# Side-chain replacements in a nanobody against a C_GCAxxG_C_C family protein

Target, a C_GCAxxG_C_C family protein from Bacillota (possibly a single domain): MTLSELAVQEYTNGFNCSESIIRASNDYYDLNLHEEDMKMMAGFGSGMYTGLTCGALSASIAALSKKIIETKAHDQLDEIRPLSQKVVASFNKKLGHTQCAQIKPKHYTKEHKCKETVRLAAQSLEEVLSQEL

Starting nanobody (VHH): EVQLQASGGGFVQPGGSLRLSCAASGAPVSDLTMGWFRQAPGKEREFVSAINGFVPGLHYYADSVKGRFTISRDNSKNTVYLQMNSLRAEDTATYYCAWWNFGDDDDDDIYWGQGTQVTVSS

The predicted pose of the binder on its target:
């Protein structure tokens, strides 16, 4: 299964967009996150429930961080900075926006909720990481 | 229950101005993300502008209206405004006020008011 397919599956099981991405990424990239670890993404749903940064984007950056960083970001700045910038840029190109308040009116439907946003966010993460690893 | 009442539409010549109003009841506008959408005949409804209810001063605009339209709110009147300047024929549409949620439930999170007609013609 692709990362997008896994993420949509988690979303369909009742997880929010942030939880869906981190859970799918954990399986897809073998991040070795435990259930307790992934709970910290719950509060990023719906742009931290204020319509700010999309939770799927936030979780994509969290997954990237877990995969790449060994100790701290400043020791791997030449790696984490450009990868984070590429993920955000790819997300913005696919969704048109990075904030939930602007994404939801365009991509949300009553029938499918934010599935499209979750799918495209996972595609952006997978595309960036496949180019580098 | 949040209810929205839009008004201020009308007929205007190109280059003119109009101000749309969206009065809210049932919740303070400072607690709502509210915005404006428009739909021209034969076209899909499109986003125009919004105010984020949780981040003071955070406003959004479609590229087609940036620099010409200004969204604002007046908490004392519980009303959101759309000031539309330098109007063009392409701005002709029915304008809808809406508010939306950032919950994690299964319910529909976008709630629409009634439309108000804006017609820009010579």
């Amino acid at each position: 299964m692709t990362l997008s397919e896994l993420a949509v599956q988690e979303y369909t099981n009742g997880f929010n967009c942030s939880e869906s991405i981190i859970r799918a990424s954990n399986d897809y990239y073998d991040l070795n996150l435990h259930e307790e670890d992934m709970k910290m993404m719950a509060g990023f749903g719906s742009g931290m429930y204020t319509g700010l940064t999309c939770g799927a984007l936030s979780a994509s950056i969290a997954a990237l961080s877990k995969k790449i960083i060994e100790t701290k970001a400043h020791d791997q700045l030449d790696e984490i900075r450009p990868l984070s910038q590429k993920v955000v840029a790819s997300f913005n190109k696919k969704l048109g926006h990075t904030q939930c308040a602007q994404i939801k009116p365009k991509h949300y439907t009553k029938e499918h909720k934010c599935k499209e946003t979750v799918r495209l966010a996972a595609q952006s993460l997978e595309e960036v990481l496949s180019q580098e690893l | 229950e949040v209810q929205l009442q839009a008004s201020g539409g009308g007929f205007v010549q190109p280059g003119g101005s109009l101000r749309l109003s969206c009065a809210a009841s049932g919740a303070p506008v400072s607690d709502l993300t509210m915005g404006w959408f428009r739909q021209a005949p034969g076209k899909e409804r499109e986003f125009v502008s919004a105010i984020n209810g949780f981040v003071p001063g955070l406003h959004y605009y479609a590229d087609s209206v940036k620099g010409r339209f200004t969204i604002s709110r007046d908490n004392s009147k519980n009303t959101v405004y759309l000031q539309m300047n330098s109007l063009r024929a392409e701005d002709t549409a029915t304008y809808y006020c809406a508010w939306w949620n950032f919950g994690d439930d299964d319910d529909d999170d976008i709630y629409w008011g009634q439309g108000t007609q804006v017609t820009v013609s010579s």

The target site comprised helical residues C100, A101, Q102, K104 and P105, with loop residues including S46, Y49 to L52, Q99, Y108, K110 and K113. The binder initially approached it through CDR2, CDR3 and framework residues F37 and Y60. Numbering runs sequentially along each chain, without an antibody scheme.

All structures and binding changes were computed, and none was measured. Each variant was made from and compared with the best design so far, called the parent.

## F102→I/D104→S

The CDR3 variant F102→I/D104→S was predicted to bind more weakly. Binder F102 had rested against target Y49, T50, G51, C100 and A101, with a backbone hydrogen bond to S46. Isoleucine lost that bond and the C100 contact, perhaps because its branched shape fitted less well. Binder S104 also gave up the aspartate's contact with target Y49.

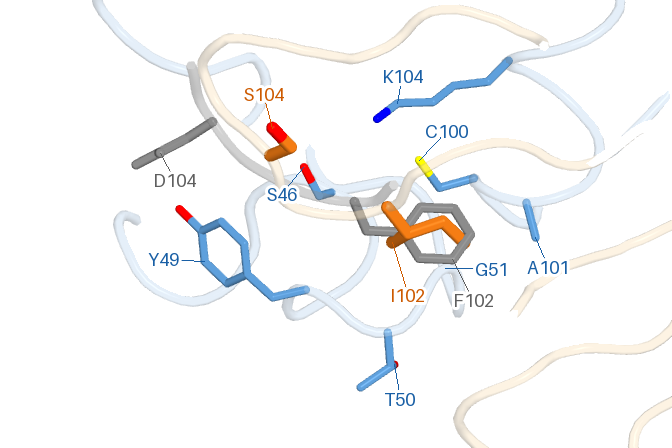
F102→I/D104→S near target S46, Y49, T50 and C100, with old side chains gray, new ones orange and target residues blue. Only one of the repeated predictions is pictured each time, with dashes for its possible hydrogen bonds; the discussion ignores those that don't recur across predictions.

## W100→L/G103→E

With W100→L/G103→E in CDR3, predicted binding was essentially unchanged. Leucine lost the tryptophan's hydrogen bond to the target A101 backbone but lay against A101 and P105, suggesting that a smaller nonpolar group sufficed. Binder E103, like the glycine, only grazed target Y49.

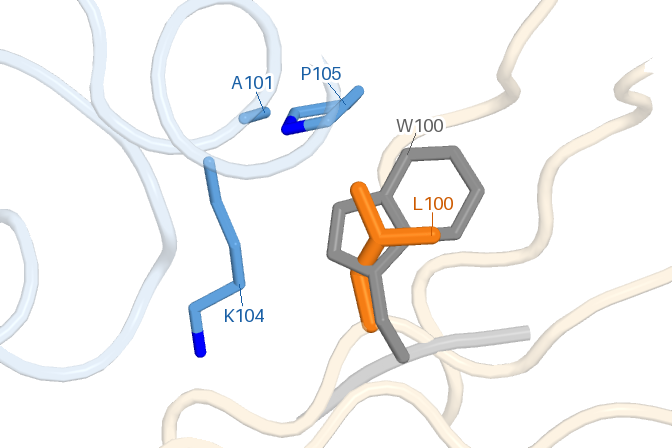
W100→L beside target A101, K104 and P105.

## G103→L/D107→L

G103→L/D107→L ranked level with the parent. Neither CDR3 leucine engaged the target consistently, and the backbone hydrogen bond from binder 107 to target Y108 disappeared. New contacts, from binder F102 to target K104 and binder D109 to target K110, may have compensated.

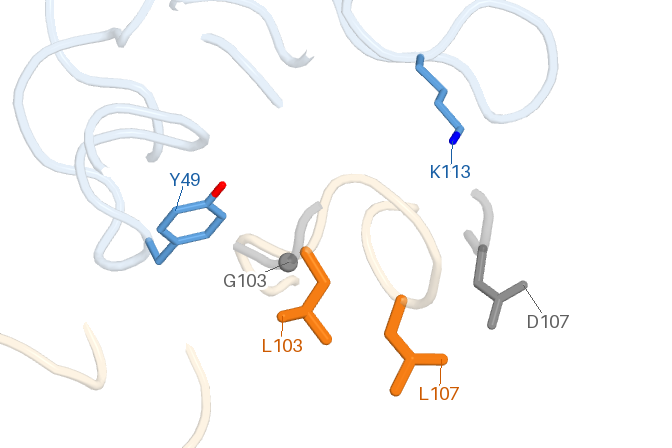
G103→L/D107→L with target Y49 and K113.

## F54→I/L58→F

The CDR2 pair F54→I/L58→F was computed to be neutral. Isoleucine preserved the contact with target T50, which apparently did not require a ring. Binder F58 settled against target L52 and Q99, which leucine had only brushed, without a net predicted benefit.

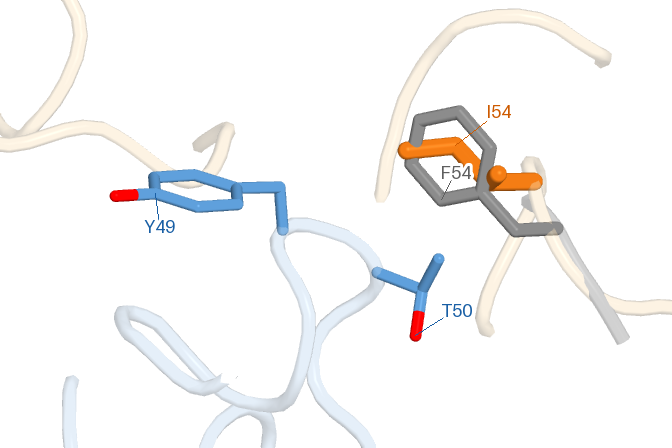
F54→I beside target Y49 and T50.

## N52→L/D107→G

N52→L/D107→G gave a predicted loss. In CDR2, leucine could not reproduce the asparagine's hydrogen bond to the target T50 backbone, and neighboring binder F54 also lost contact with T50. Glycine in CDR3 lost the backbone bond to target Y108. That bond had been dispensable in G103→L/D107→L, so position 52 was the likelier cause, although added loop flexibility may have contributed.

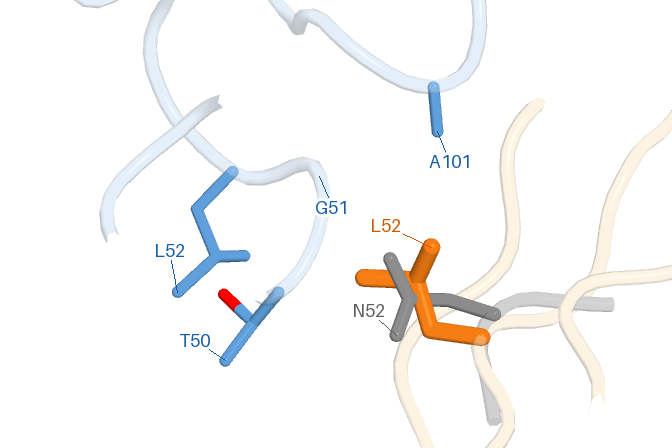
N52→L with target T50, G51, L52 and A101.

## F102→E/D109→R

F102→E/D109→R ranked lower. The model could not place this binder reliably, so its contacts were unknown. Plausibly, glutamate brought a poorly solvated charge into the phenylalanine's site, while arginine put a positive charge where binder D109 had formed a salt bridge with target K104.

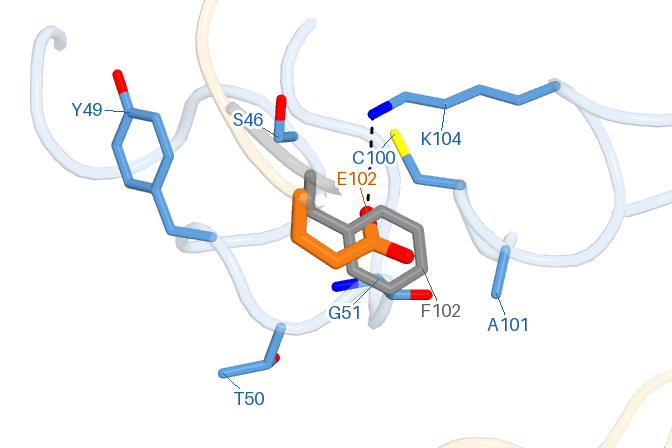
F102→E with target S46, Y49, T50, C100 and K104.

## F102→Q/D109→L

The variant F102→Q/D109→L was computed to be unfavorable. Glutamine stayed against target Y49, T50 and G51 and hydrogen-bonded to the G51 backbone, but lost the interactions with S46, C100 and A101. Binder L109 exchanged the salt bridge to target K104 for contact with Y108. Either change could have accounted for the decline.

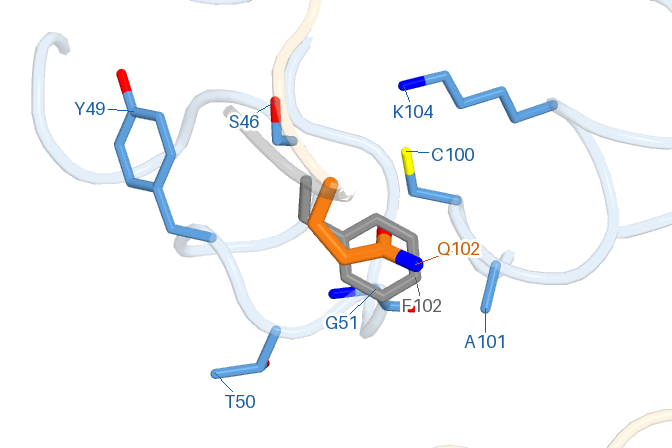
F102→Q with target Y49, T50, G51, C100 and A101.

## L58→Y/F102→M

L58→Y/F102→M left the ranking about the same. Methionine retained the phenylalanine's contacts, including target C100 and A101 and the backbone bond to S46, suggesting that a long, flexible, nonpolar chain could substitute for the ring. Binder Y58 made fuller contact with target L52 and Q99, as F58 had.

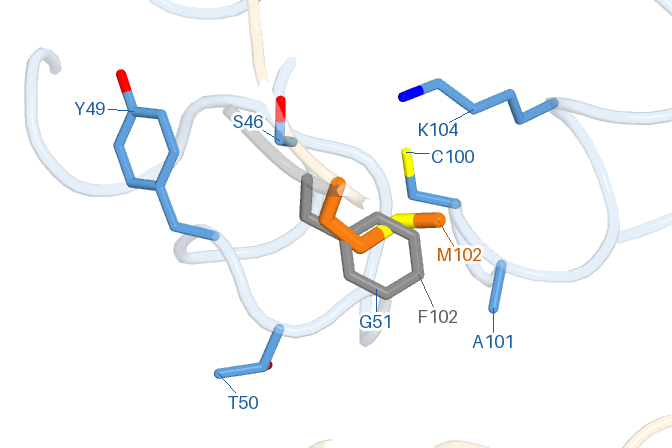
F102→M with target S46, Y49, T50, C100 and A101.

## N101→I/F102→Q

A predicted loss followed N101→I/F102→Q, and the binding geometry was too uncertain to interpret. In the parent, binder N101 had made a backbone hydrogen bond to target K104. Both variants containing binder Q102 had now ranked lower, consistent with a preference for a nonpolar residue there, though isoleucine's effect remained unresolved.

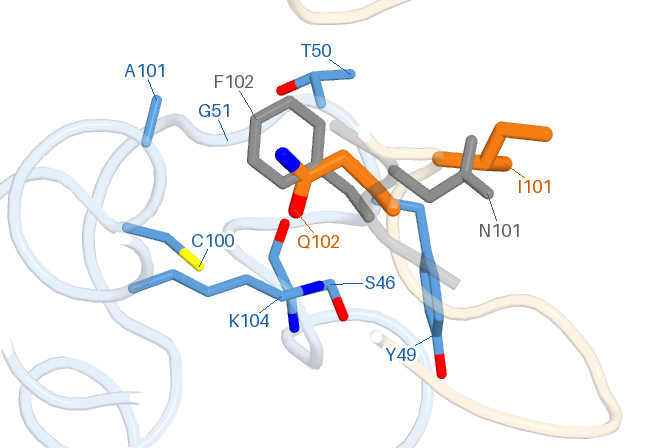
N101→I/F102→Q with target S46, Y49, A101 and K104.

## M34→L/D104→T

M34→L/D104→T produced no clear predicted change. Binder position 34, in CDR1, stayed out of the interface, and T104 lost the aspartate's contact with target Y49. That contact therefore seemed expendable, pointing to isoleucine as the main liability in F102→I/D104→S.

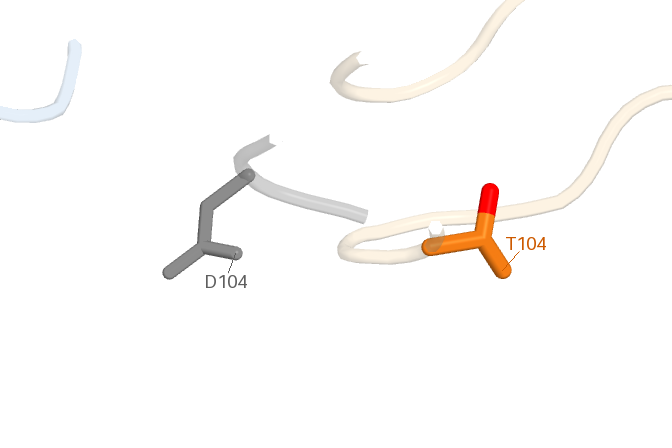
D104→T, with the old binder overlaid on the new pose and no target residue near enough to draw.

## W100→L/D109→F

W100→L/D109→F was predicted to bind more tightly and became the parent. Binder F109 gave up the salt bridge to target K104 and instead lay against K104, P105 and Y108, whose hydrocarbon chain and rings suit an aromatic partner. Binder L100 only skimmed target A101. The backbone of binder D105 gained a hydrogen bond to target K113, while that of N101 lost its bond to target K104. Because W100→L had appeared in a neutral variant, phenylalanine was the more probable source of the gain.

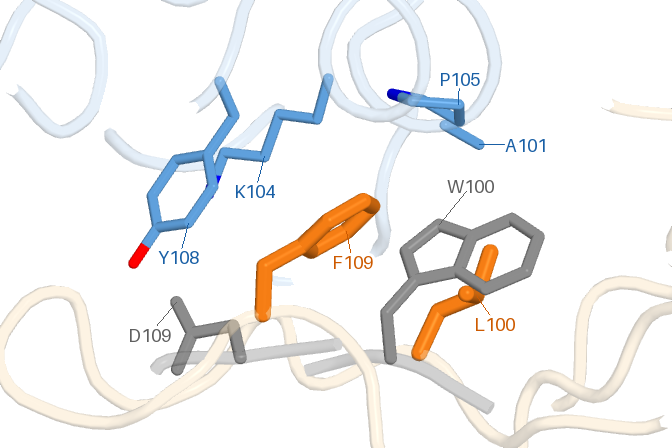
W100→L/D109→F with target A101, K104, P105 and Y108.

## F54→Y/L100→P

F54→Y/L100→P ranked far lower. Tyrosine maintained the contact with target T50. Binder P100 reached target P105, but binder F47 lost P105, and F109 lost both K104 and P105. Proline restricts the backbone and may have reshaped the base of CDR3, displacing the aromatic ring at 109.

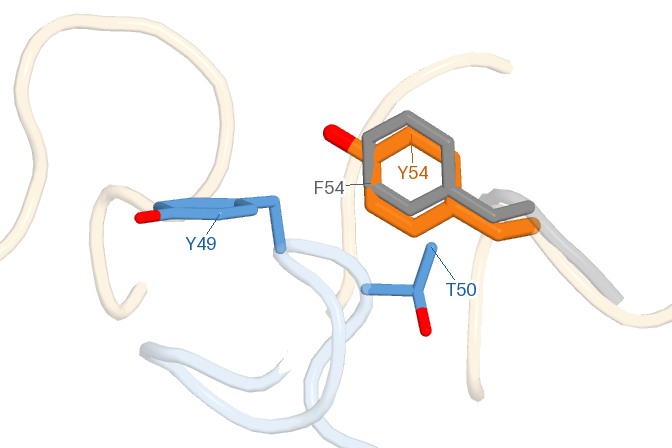
F54→Y beside target Y49 and T50.

## N52→R/V55→M

The CDR2 variant N52→R/V55→M gave a large predicted loss, with no dependable model of the complex. In the parent, binder N52 had bonded to the target T50 backbone and V55 had touched target L52. Both replacements were longer and may have crowded this loop, but their effects could not be separated.

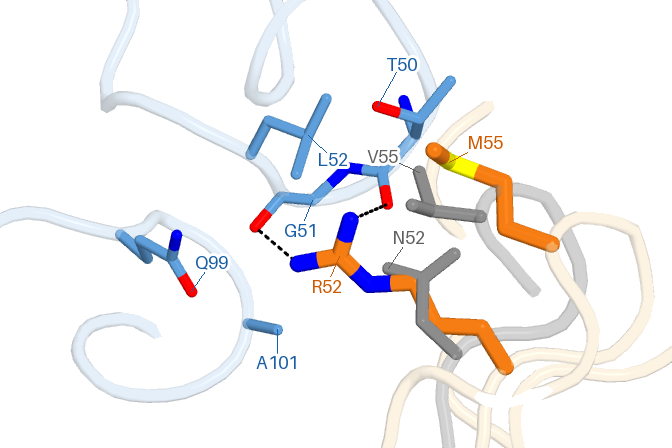
N52→R/V55→M with target T50, G51, L52 and Q99.

## G53→A/D105→E

G53→A/D105→E was computed to be favorable and was carried forward. The contacts did not explain this. Binder position 53 made no persistent target contact before or after, and E105 kept the backbone bond to target K113 while losing the aspartate's bond to S46. Alanine may have steadied CDR2 by limiting its flexibility.

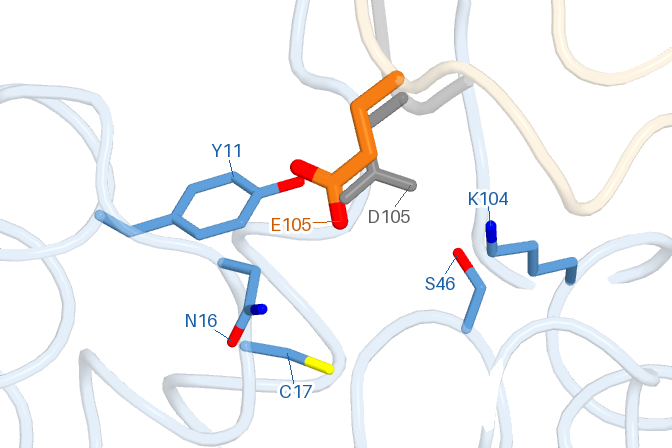
D105→E with target Y11, N16, C17, S46 and K104.

## F54→Y/E105→D

F54→Y/E105→D ranked alongside the parent. Binder Y54 again met target T50, and D105 recovered the bond to target S46 in place of the one to K113. The tolerance of tyrosine further implicated proline in the F54→Y/L100→P loss. Restoring aspartate without an evident penalty hinted that A53 underlay the preceding gain.

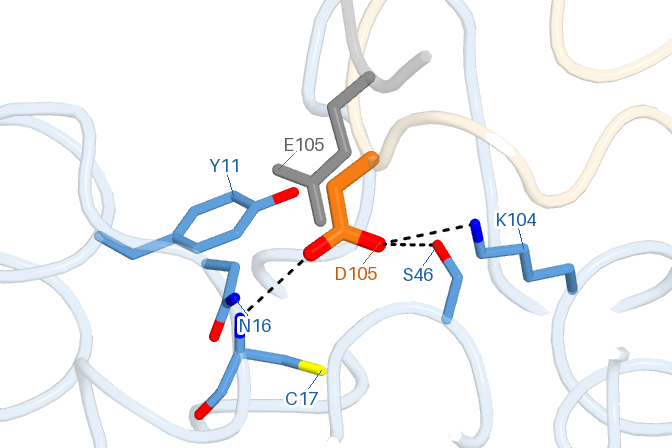
E105→D with target Y11, N16, C17, S46 and K104.

## G103→S/F109→Y

G103→S/F109→Y yielded a predicted gain and became the parent. Tyrosine retained the contacts with target K104, P105 and Y108, and serine remained marginal to target Y49. Nearby, binder D104 regained target Y49 and D107 regained its backbone bond to target Y108, although D108 lost a salt bridge to target K110. A subtle repositioning of CDR3 was plausible, but neither replacement could be credited alone.

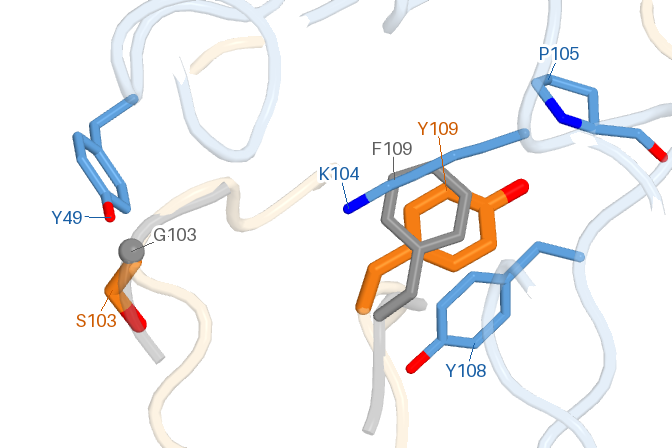
G103→S/F109→Y with target Y49, K104, P105 and Y108.

## F54→T/S103→A

F54→T/S103→A was predicted to bind much more weakly. Threonine still touched target T50, and alanine still grazed Y49. Binder D104 lost target Y49, while E105 reached target N16 and D106 made a backbone bond to target K113. These shifts hardly explained so large a loss. Threonine may have been too small and polar, since isoleucine and tyrosine had been tolerated at 54, but an effect of alanine was not excluded.

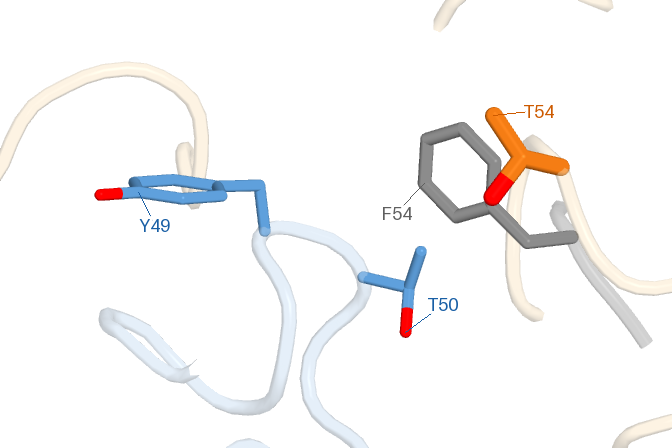
F54→T beside target Y49 and T50.

## Final design

The best design carried G53→A/W100→L/G103→S/D105→E/D109→Y. It ranked far higher than the starting nanobody, and its interface was predicted with confidence.

Final sequence: EVQLQASGGGFVQPGGSLRLSCAASGAPVSDLTMGWFRQAPGKEREFVSAINAFVPGLHYYADSVKGRFTISRDNSKNTVYLQMNSLRAEDTATYYCAWLNFSDEDDDYIYWGQGTQVTVSS

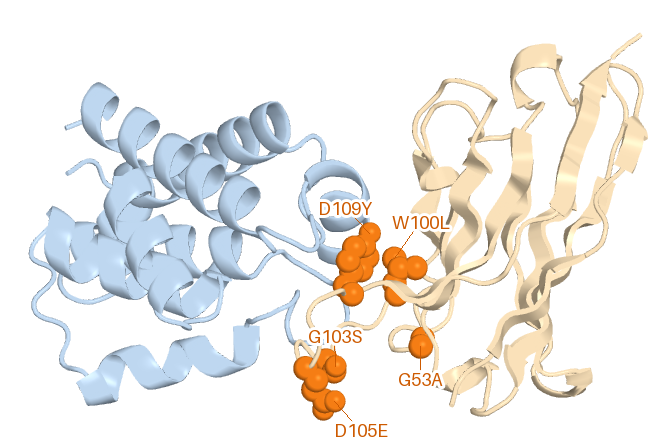
The final complex, with the target pale blue, the binder pale orange and side chains that differ from the start as orange spheres.

## What the predictions favored

The predictions favored nonpolar coverage of two target patches. Against target Y49, T50, G51, C100 and A101, binder position 102 suited phenylalanine or methionine. Against target K104, P105 and Y108, binder position 109 suited an aromatic ring over the original salt bridge, with tyrosine in the best design.

In CDR2, they favored keeping N52 for its hydrogen bond to the target T50 backbone, alongside A53 and a sizable, largely hydrophobic residue at 54. Binder V55 met target L52, framework F37 and F47 met target P105, and framework Y60 engaged target Q99, A101 and Q102, although the framework was never varied. At the edge, binder D107 formed a salt bridge with target K113, and D108 touched target K110.

The replacements to avoid, on these predictions, were isoleucine, glutamine or glutamate at binder 102, leucine or arginine at 52, proline at 100 and possibly threonine at 54. All were tested in pairs, so these assignments remained inferences.